# Side-chain swaps in a nanobody against a Chloroflexota protein

A glutamate marks this site, offering its negative charge from a target strand that the starting nanobody pairs with, backbone to backbone. The target is a gamma-butyrobetaine hydroxylase-like N-terminal domain-containing protein from Chloroflexota. All structures and binding outcomes here are computed, not measured.

Target sequence: MTAPRPKEITLDRTRRMLVVGWQDGHLSEYGWRGLRASCPCAECAGGDENMGRPPDPREFFKTDSPGPRNTLNEVGLVGNYALTLTWGDGHHAGIFNWAFLRGLCPCPQCFPSQSSV

Starting nanobody: EVQLVESGGGLVQPGGSLRLSCAASGVTLPILAMGWFRQAPGKGREFVATHTRIDGGGRTNYADSVKGRFTISRDNAGNSVYLQMNSLRAEDTAVYYCLFRLLISPGFPLYISYWGQGTQVTVSS

In silico complex, binder last:
């Protein structure tokens, strides 16, 4: 089954979050540090062969580290299938397709915490 | 990059007035709506007012708690929105946030919203 399409994106600078409302009614809230740590580009993934690896929501449970690297300045659309994110350090190489982005959702419904205590 | 800057908050006595401003820079997409929300200590962020840009003019909407006291308006020539707050009460004390909703893809459709950093309004004697 294909991942749902988004219908609305919110860039929330106060909470340092990207919020995605999906067409299926689901709401995903992504902390900026976790998004940057999950950037799928070859540079951030450690090589071209790593760009297809599955998303890992565990990055969103790690301590925030504010700074230009983890500051989300802008959101752009790639065709009708992905977002590109532009960061405060100028990084913009990652392409977050809808399936990847939905797979990152850290909410308890999408990512039941098996290792959280 | 889109940046929203609120101003005009402060301390005011009950019955007083304040005017909030929000200026957007870096906007290259159509602005569909502008609005104000507020967050009191220990509470969630709540809707205050919106100005929606649609064909044939703008439409305004207000939370019941502020109707008749608050007026939203916009700059005809620019990307600014204002909130005139009259007859202020203690329960209006909150951080006020502006929000701009832009159309990122019309054929999709897909919308993107941006929040400002907030401006404090305190109503106290």
């Amino acid at each position: 089954m294909t991942a749902p399409r988004p219908k609305e994106i919110t860039l929330d600078r106060t909470r340092r979050m990207l919020v995605v409302g999906w067409q299926d009614g689901h709401l995903s809230e992504y902390g900026w540090r976790g998004l940057r740590a999950s950037c799928p580009c070859a540079e951030c993934a450690g090589g071209d062969e790593n760009m297809g690896r599955p998303p890992d929501p565990r990055e969103f449970f790690k301590t925030d580290s504010p700074g230009p690297r983890n500051t989300l300045n802008e959101v752009g659309l790639v065709g009708n299938y992905a977002l590109t994110l532009t960061w405060g350090d100028g990084h913009h190489a990652g392409i977050f397709n809808w399936a990847f982005l939905r797979g990152l959702c850290p909410c308890p419904q999408c990512f039941p915490s098996q290792s959280s205590v | 990059e889109v940046q929203l800057v609120e101003s005009g908050g402060g301390l005011v006595q009950p019955g007083g007035s304040l005017r909030l401003s929000c200026a957007a820079s870096g906007v290259t997409l159509p602005i569909l709506a502008m609005g104000w929300f507020r967050q009191a200590p220990g509470k969630g962020r709540e809707f205050v007012a919106t100005h929606t840009r649609i064909d044939g003019g703008g439409r305004t909407n207000y939370a019941d708690s502020v109707k008749g006291r608050f007026t939203i308006s916009r700059d005809n020539a620019g990307n600014s929105v204002y909130l005139q707050m009259n007859s202020l009460r203690a329960e209006d004390t909150a951080v006020y946030y502006c929000l701009f909703r832009l159309l990122i893809s019309p054929g999709f459709p897909l919308y993107i919203s941006y929040w400002g950093q907030g401006t404090q309004v305190t109503v106290s004697s």

Numbering is sequential along each chain, without an antibody numbering scheme. The binder's CDR3 loop and adjoining framework run along target residues Lys7 to Leu11. Binder Arg101 forms a salt bridge with the glutamate, Glu8, and binder Arg45 forms another with target Asp12. Each round swaps binder residues in the reference, the best design so far.

## Round 1

If the binder carried p.Gly58Ser/p.Pro109Ile, would binding get stronger?

Prediction: No, it would weaken.

In the binder, CDR2's Gly58 has no lasting contact, and CDR3's Pro109 only grazes target Lys7. The variant cannot be placed reliably on the target. Glycine and proline both shape backbones, so loop geometry may matter, but neither swap can be singled out.

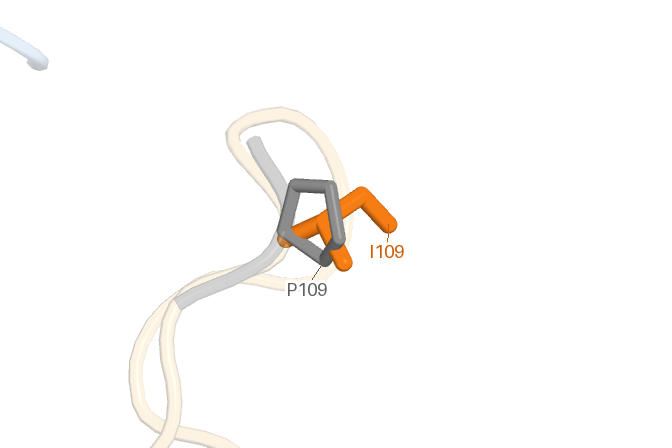
The p.Pro109Ile swap, old side chain gray and new orange, with no target residue near enough to appear in blue. In every panel, a dashed line is a polar contact in that particular model; the text counts only contacts that most of the models share.

## Round 2

Is complex formation favoured or disfavoured by p.Gly107Asp/p.Pro109Ile?

Prediction: Neither; it is about the same.

CDR3 position 107 stays clear of the target, and Ile109 brushes target Lys7 and Gln23. Binder Glu1 loses its packing with target Asn73, and binder Trp115 with target Thr10, at little apparent net cost. The starting design remains the reference.

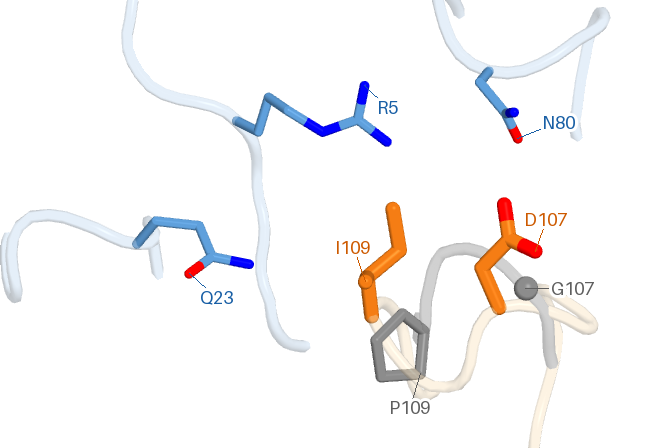
The p.Gly107Asp/p.Pro109Ile swaps with target Arg5, Gln23 and Asn80.

## Round 3

A colleague asks whether p.Ile104Met/p.Leu110Tyr/p.Ile112Asp binds better or worse than the reference. What is your opinion?

Prediction: It binds far more poorly.

All three CDR3 residues make nonpolar contacts in the reference: Ile104 with target Gly76 and Leu77, Leu110 with target Pro6, Lys7, Ile9 and Leu77, and Ile112 with target Ile9 and Val75. No dependable binding pose emerges. Aspartate's charge plausibly suits this greasy surface badly, though the other swaps may contribute.

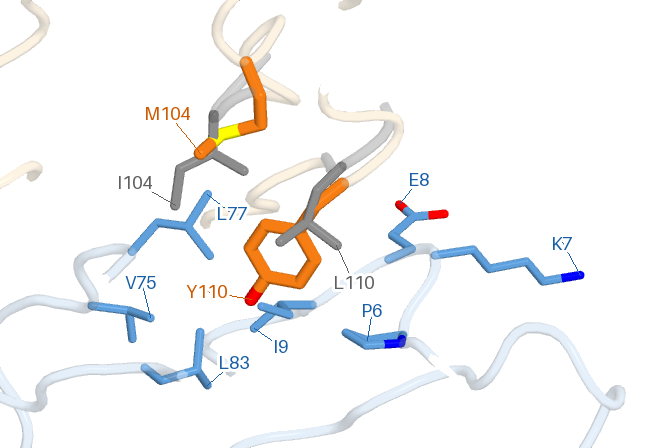
The p.Leu110Tyr and p.Ile104Met swaps, laid onto the earlier pose, near target Pro6, Ile9, Val75 and Leu77.

## Round 4

What affinity change is expected for p.Ser105Arg/p.Pro109Ile?

Prediction: A large decrease.

Binder Ser105, in CDR3, just reaches target Leu77, and Pro109 is similarly peripheral. The variant's placement is uncertain, and such light original contacts do not explain the loss.

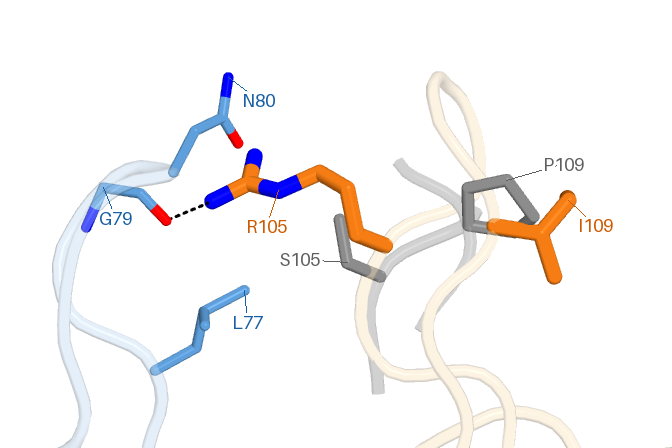
The p.Ser105Arg/p.Pro109Ile swaps with target Leu77, Gly79 and Asn80.

## Round 5

Does p.Ser105Ile/p.Leu110Tyr/p.Ser113Leu help or hurt?

Prediction: It hurts badly.

Binder Ser113 hydrogen-bonds to target Glu8, rests on Thr10 and pairs its backbone with Ile9 and Leu11. Leucine has no hydroxyl to offer Glu8, while tyrosine may crowd the space Leu110 fills. With three swaps and no trustworthy pose, both explanations are guesses.

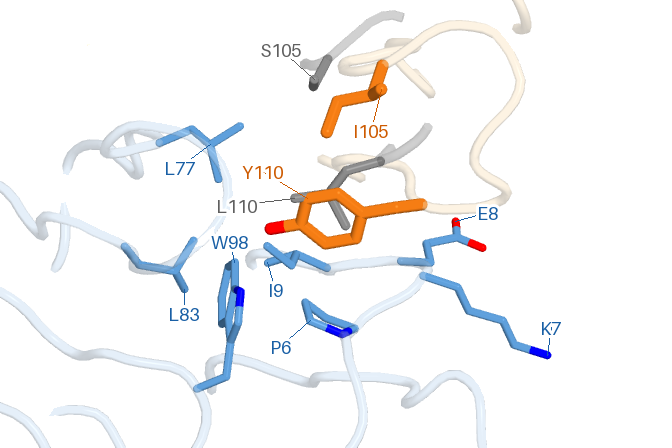
The p.Leu110Tyr and p.Ser105Ile swaps, laid onto the earlier pose, near target Pro6, Ile9, Leu77 and Trp98.

## Round 6

Is the p.Pro109Ile/p.Tyr114Ile variant a stronger binder?

Prediction: No, it is much weaker.

Binder Tyr114, at the end of CDR3, lies against target Leu11. Isoleucine is also hydrophobic but lacks the broad ring, so it may cover that leucine less well. The variant finds no clear pose, and Ile109 may share the blame.

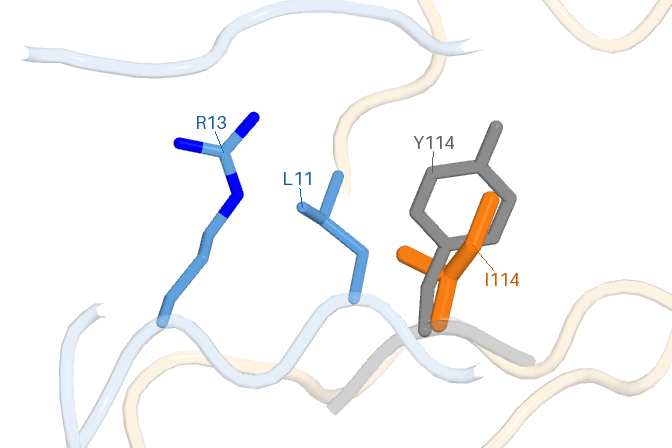
The p.Tyr114Ile swap with target Leu11 and Arg13.

## Round 7

With p.Pro109Ile alone, would binding strengthen?

Prediction: No, it would weaken instead.

The binding mode becomes uncertain. Since Pro109 hardly meets target Lys7, its ring probably serves by restraining the loop. This swap could account for round 1, and Asp107 apparently offsets it in round 2.

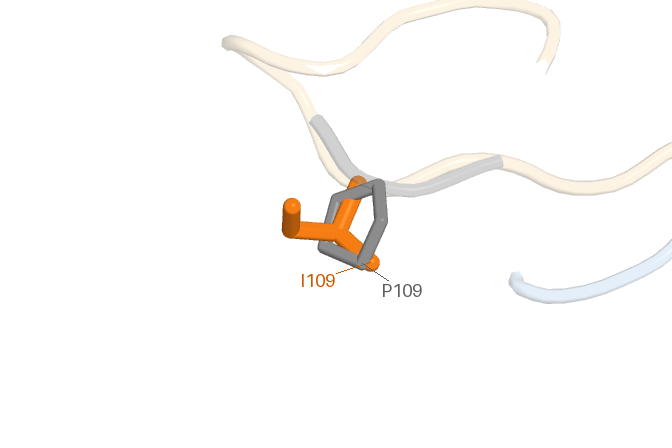
The p.Pro109Ile swap, with no target residue close enough to draw.

## Round 8

Does p.Ile112Val favour or disfavour the complex?

Prediction: It strongly disfavours it.

Binder Ile112 nestles against target Ile9 and Val75. Valine is only one carbon smaller, yet the variant has no reliable pose. The starting design seems to need the full reach of isoleucine here, and it remains the reference.

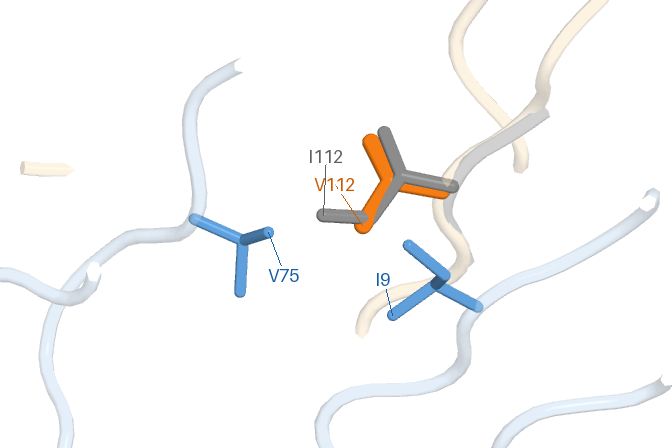
The p.Ile112Val swap with target Ile9 and Val75.

## Round 9

My colleague wonders how p.Gly58Ser/p.Ile104Arg/p.Tyr111Phe compares with the reference. What do you think?

Prediction: It binds far less well.

No convincing pose is found. Binder Tyr111, in CDR3, pairs with target Lys7 and Ile9 through its backbone, which phenylalanine could also do. Arg104 is the likelier suspect, bringing charge to the nonpolar surface at target Gly76 and Leu77, but it is not tested alone.

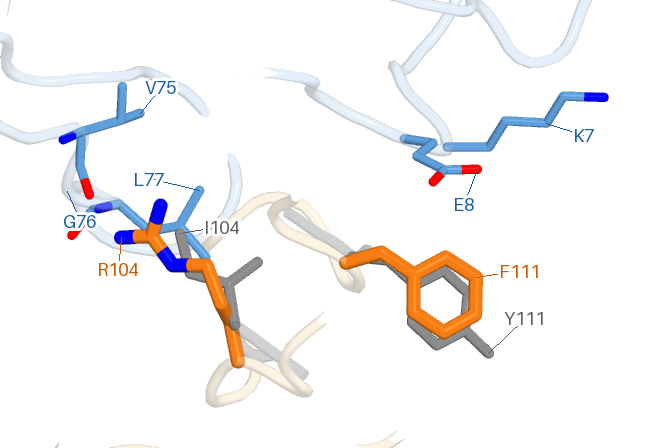
The p.Tyr111Phe and p.Ile104Arg swaps, laid onto the earlier pose, near target Lys7, Glu8, Gly76 and Leu77.

## Round 10

How is affinity expected to change with p.Ile104Trp/p.Pro109Ile?

Prediction: It increases greatly.

Where binder Ile104 covers target Gly76 and Leu77, tryptophan also reaches Ile9, Val75 and Leu83. Its wide, flat ring suits this hydrophobic patch, and a glycine, having no side chain, plausibly leaves room for it. Binder Leu110 and Ile112 give up their packing on target Ile9, and Leu110 gains target Trp98.

Ile109 still only skims target Lys7 and Gln23. As it is unfavourable alone, the gain points to Trp104. Both swaps carry into the new reference.

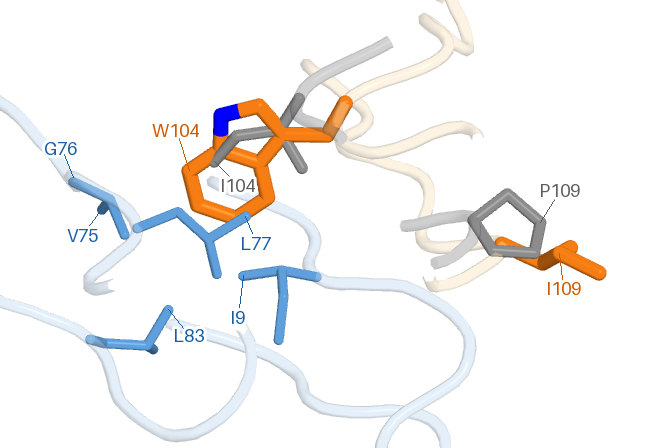
The p.Ile104Trp/p.Pro109Ile swaps with target Ile9, Val75, Gly76, Leu77 and Leu83.

## Round 11

Does p.Trp104Arg/p.Tyr111Phe/p.Ser113Ala help or hurt?

Prediction: It hurts greatly.

The variant cannot be positioned with confidence. Arginine replaces the ring on the hydrophobic patch, and hydroxyls disappear from binder Tyr111, which leans on target Glu8, and Ser113, which hydrogen-bonds to it. Any of these could contribute.

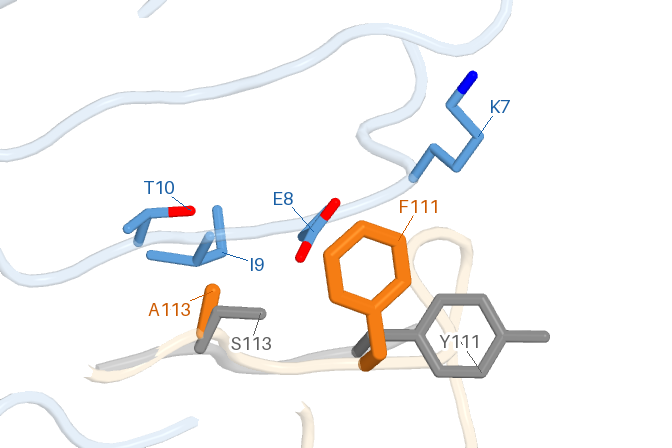
The p.Tyr111Phe and p.Ser113Ala swaps, laid onto the earlier pose, with target Lys7, Glu8, Ile9 and Thr10.

## Round 12

Does p.Trp104Ala make a stronger binder?

Prediction: No, a far weaker one.

Of the patch that Trp104 covers, alanine retains only a faint touch on target Leu77. Binder Leu110 regains target Ile9 and loses target Trp98. This single swap suggests that the ring's packing is central to the interface.

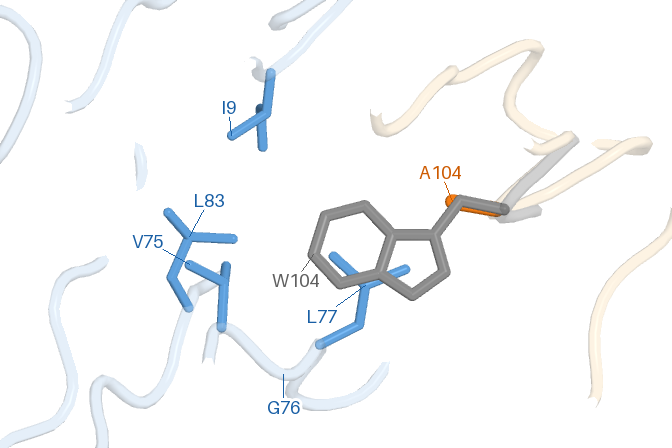
The p.Trp104Ala swap with target Ile9, Val75, Gly76, Leu77 and Leu83.

## Round 13

If the binder carried p.Ser105Arg, would it bind more tightly?

Prediction: No, it would bind more weakly.

In this reference, Ser105 hydrogen-bonds to target Asn80. Arginine keeps that bond, adds one to the backbone of target Gly79 and packs against Leu77. However, binder Phe108 and Leu110 both lose contact with target Trp98, which may outweigh the additions. The reference keeps serine.

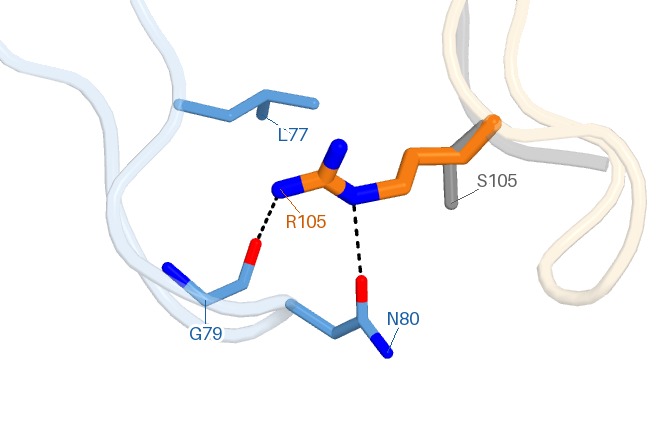
The p.Ser105Arg swap with target Leu77, Gly79 and Asn80.

## Round 14

Is complex formation favoured or disfavoured by p.Trp104Leu?

Prediction: Heavily disfavoured.

Leucine packs against target Leu77 but misses Ile9, Val75, Gly76 and Leu83. Binder Leu110 again trades target Trp98 for Ile9. Hydrophobicity alone seems insufficient: the patch apparently calls for tryptophan's breadth.

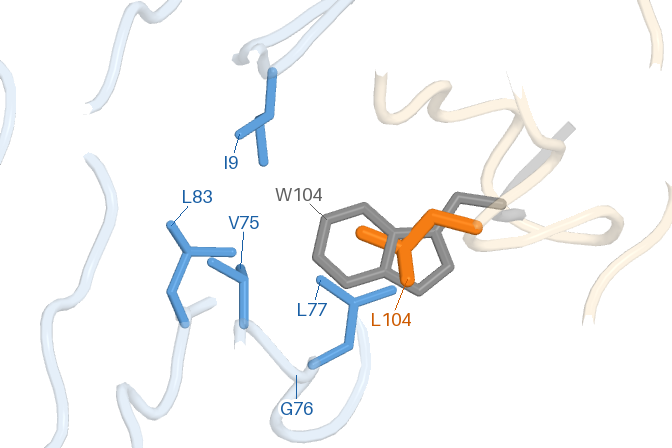
The p.Trp104Leu swap with target Ile9, Val75, Gly76, Leu77 and Leu83.

## Round 15

A colleague asks whether p.Ala33Lys binds better or worse than the reference. What is your view?

Prediction: It binds more strongly.

Position 33, in CDR1, makes no persistent target contact as either residue, and binder Phe108 even loses its backbone hydrogen bond to target Arg5. The contacts do not explain the gain. Lys33 joins the reference.

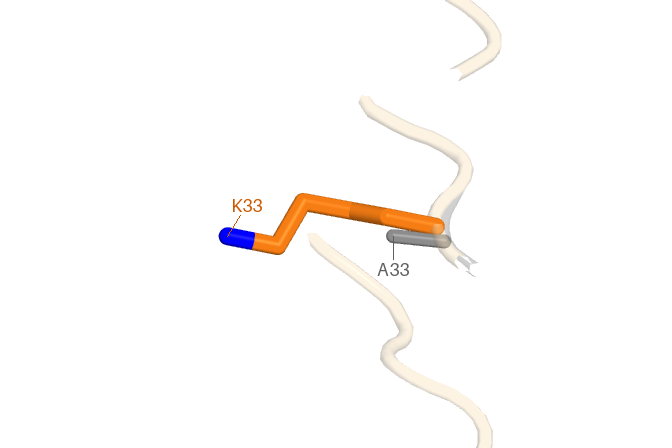
The p.Ala33Lys swap, with no target residue within drawing range.

## Round 16

What is the expected affinity change for p.Ser105Arg/p.Gly107Asp/p.Phe108Leu?

Prediction: An increase.

Arg105 again adds target Leu77 and the Gly79 backbone to the Asn80 bond, while Asp107 has no lasting contact. In CDR3, Phe108 lies against target Arg5, Pro6, Asn80 and Trp98, but the smaller leucine keeps only Asn80.

Arg105 alone is unfavourable in round 13, so its effect may depend on its new neighbours or on Lys33. No single swap can take the credit, and all three are kept.

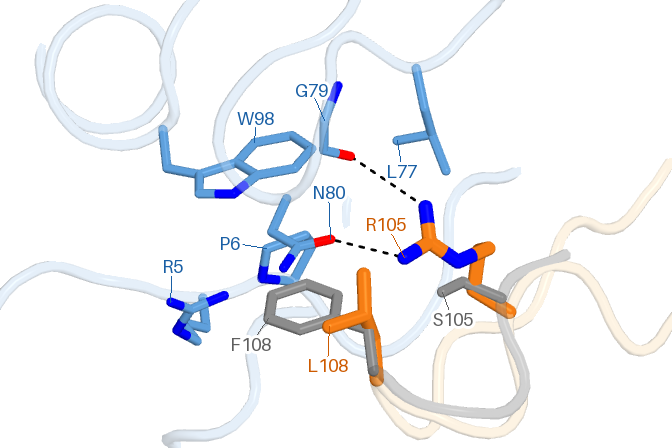
The p.Phe108Leu and p.Ser105Arg swaps near target Arg5, Pro6, Leu77, Gly79, Asn80 and Trp98.

## What this target wants

The best design carries p.Ala33Lys/p.Ile104Trp/p.Ser105Arg/p.Gly107Asp/p.Phe108Leu/p.Pro109Ile. It is predicted to bind far better than the start, through a confidently modelled interface.

Final nanobody: EVQLVESGGGLVQPGGSLRLSCAASGVTLPILKMGWFRQAPGKGREFVATHTRIDGGGRTNYADSVKGRFTISRDNAGNSVYLQMNSLRAEDTAVYYCLFRLLWRPDLILYISYWGQGTQVTVSS

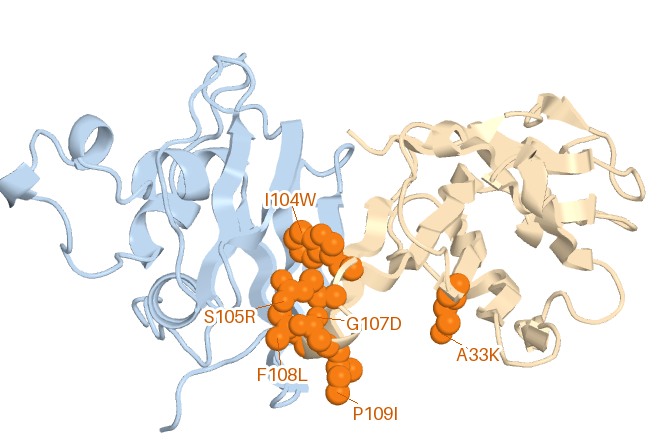
The final complex, target pale blue and binder pale orange, with side chains that differ from the start as orange spheres.

The predictions most clearly favour a broad aromatic side chain at binder position 104, where tryptophan spans target Ile9, Val75, Gly76, Leu77 and Leu83. Alanine and leucine fall far short, as do both combinations containing Arg104.

The favoured designs also retain backbone pairing from binder Tyr111, Ser113 and Trp115 to target Lys7, Ile9 and Leu11. Binder Arg101 and the small, polar Ser113 engage target Glu8, and binder Arg45 meets target Asp12. Binder Leu110 and Tyr114 supply hydrophobic packing, though neither is swapped alone.

The predictions argue against shortening Ile112 or replacing Pro109 alone with isoleucine, at least in the starting design. They favour Lys33 for reasons the contacts leave open, and Arg105 only in the design that also carries Lys33, Asp107 and Leu108.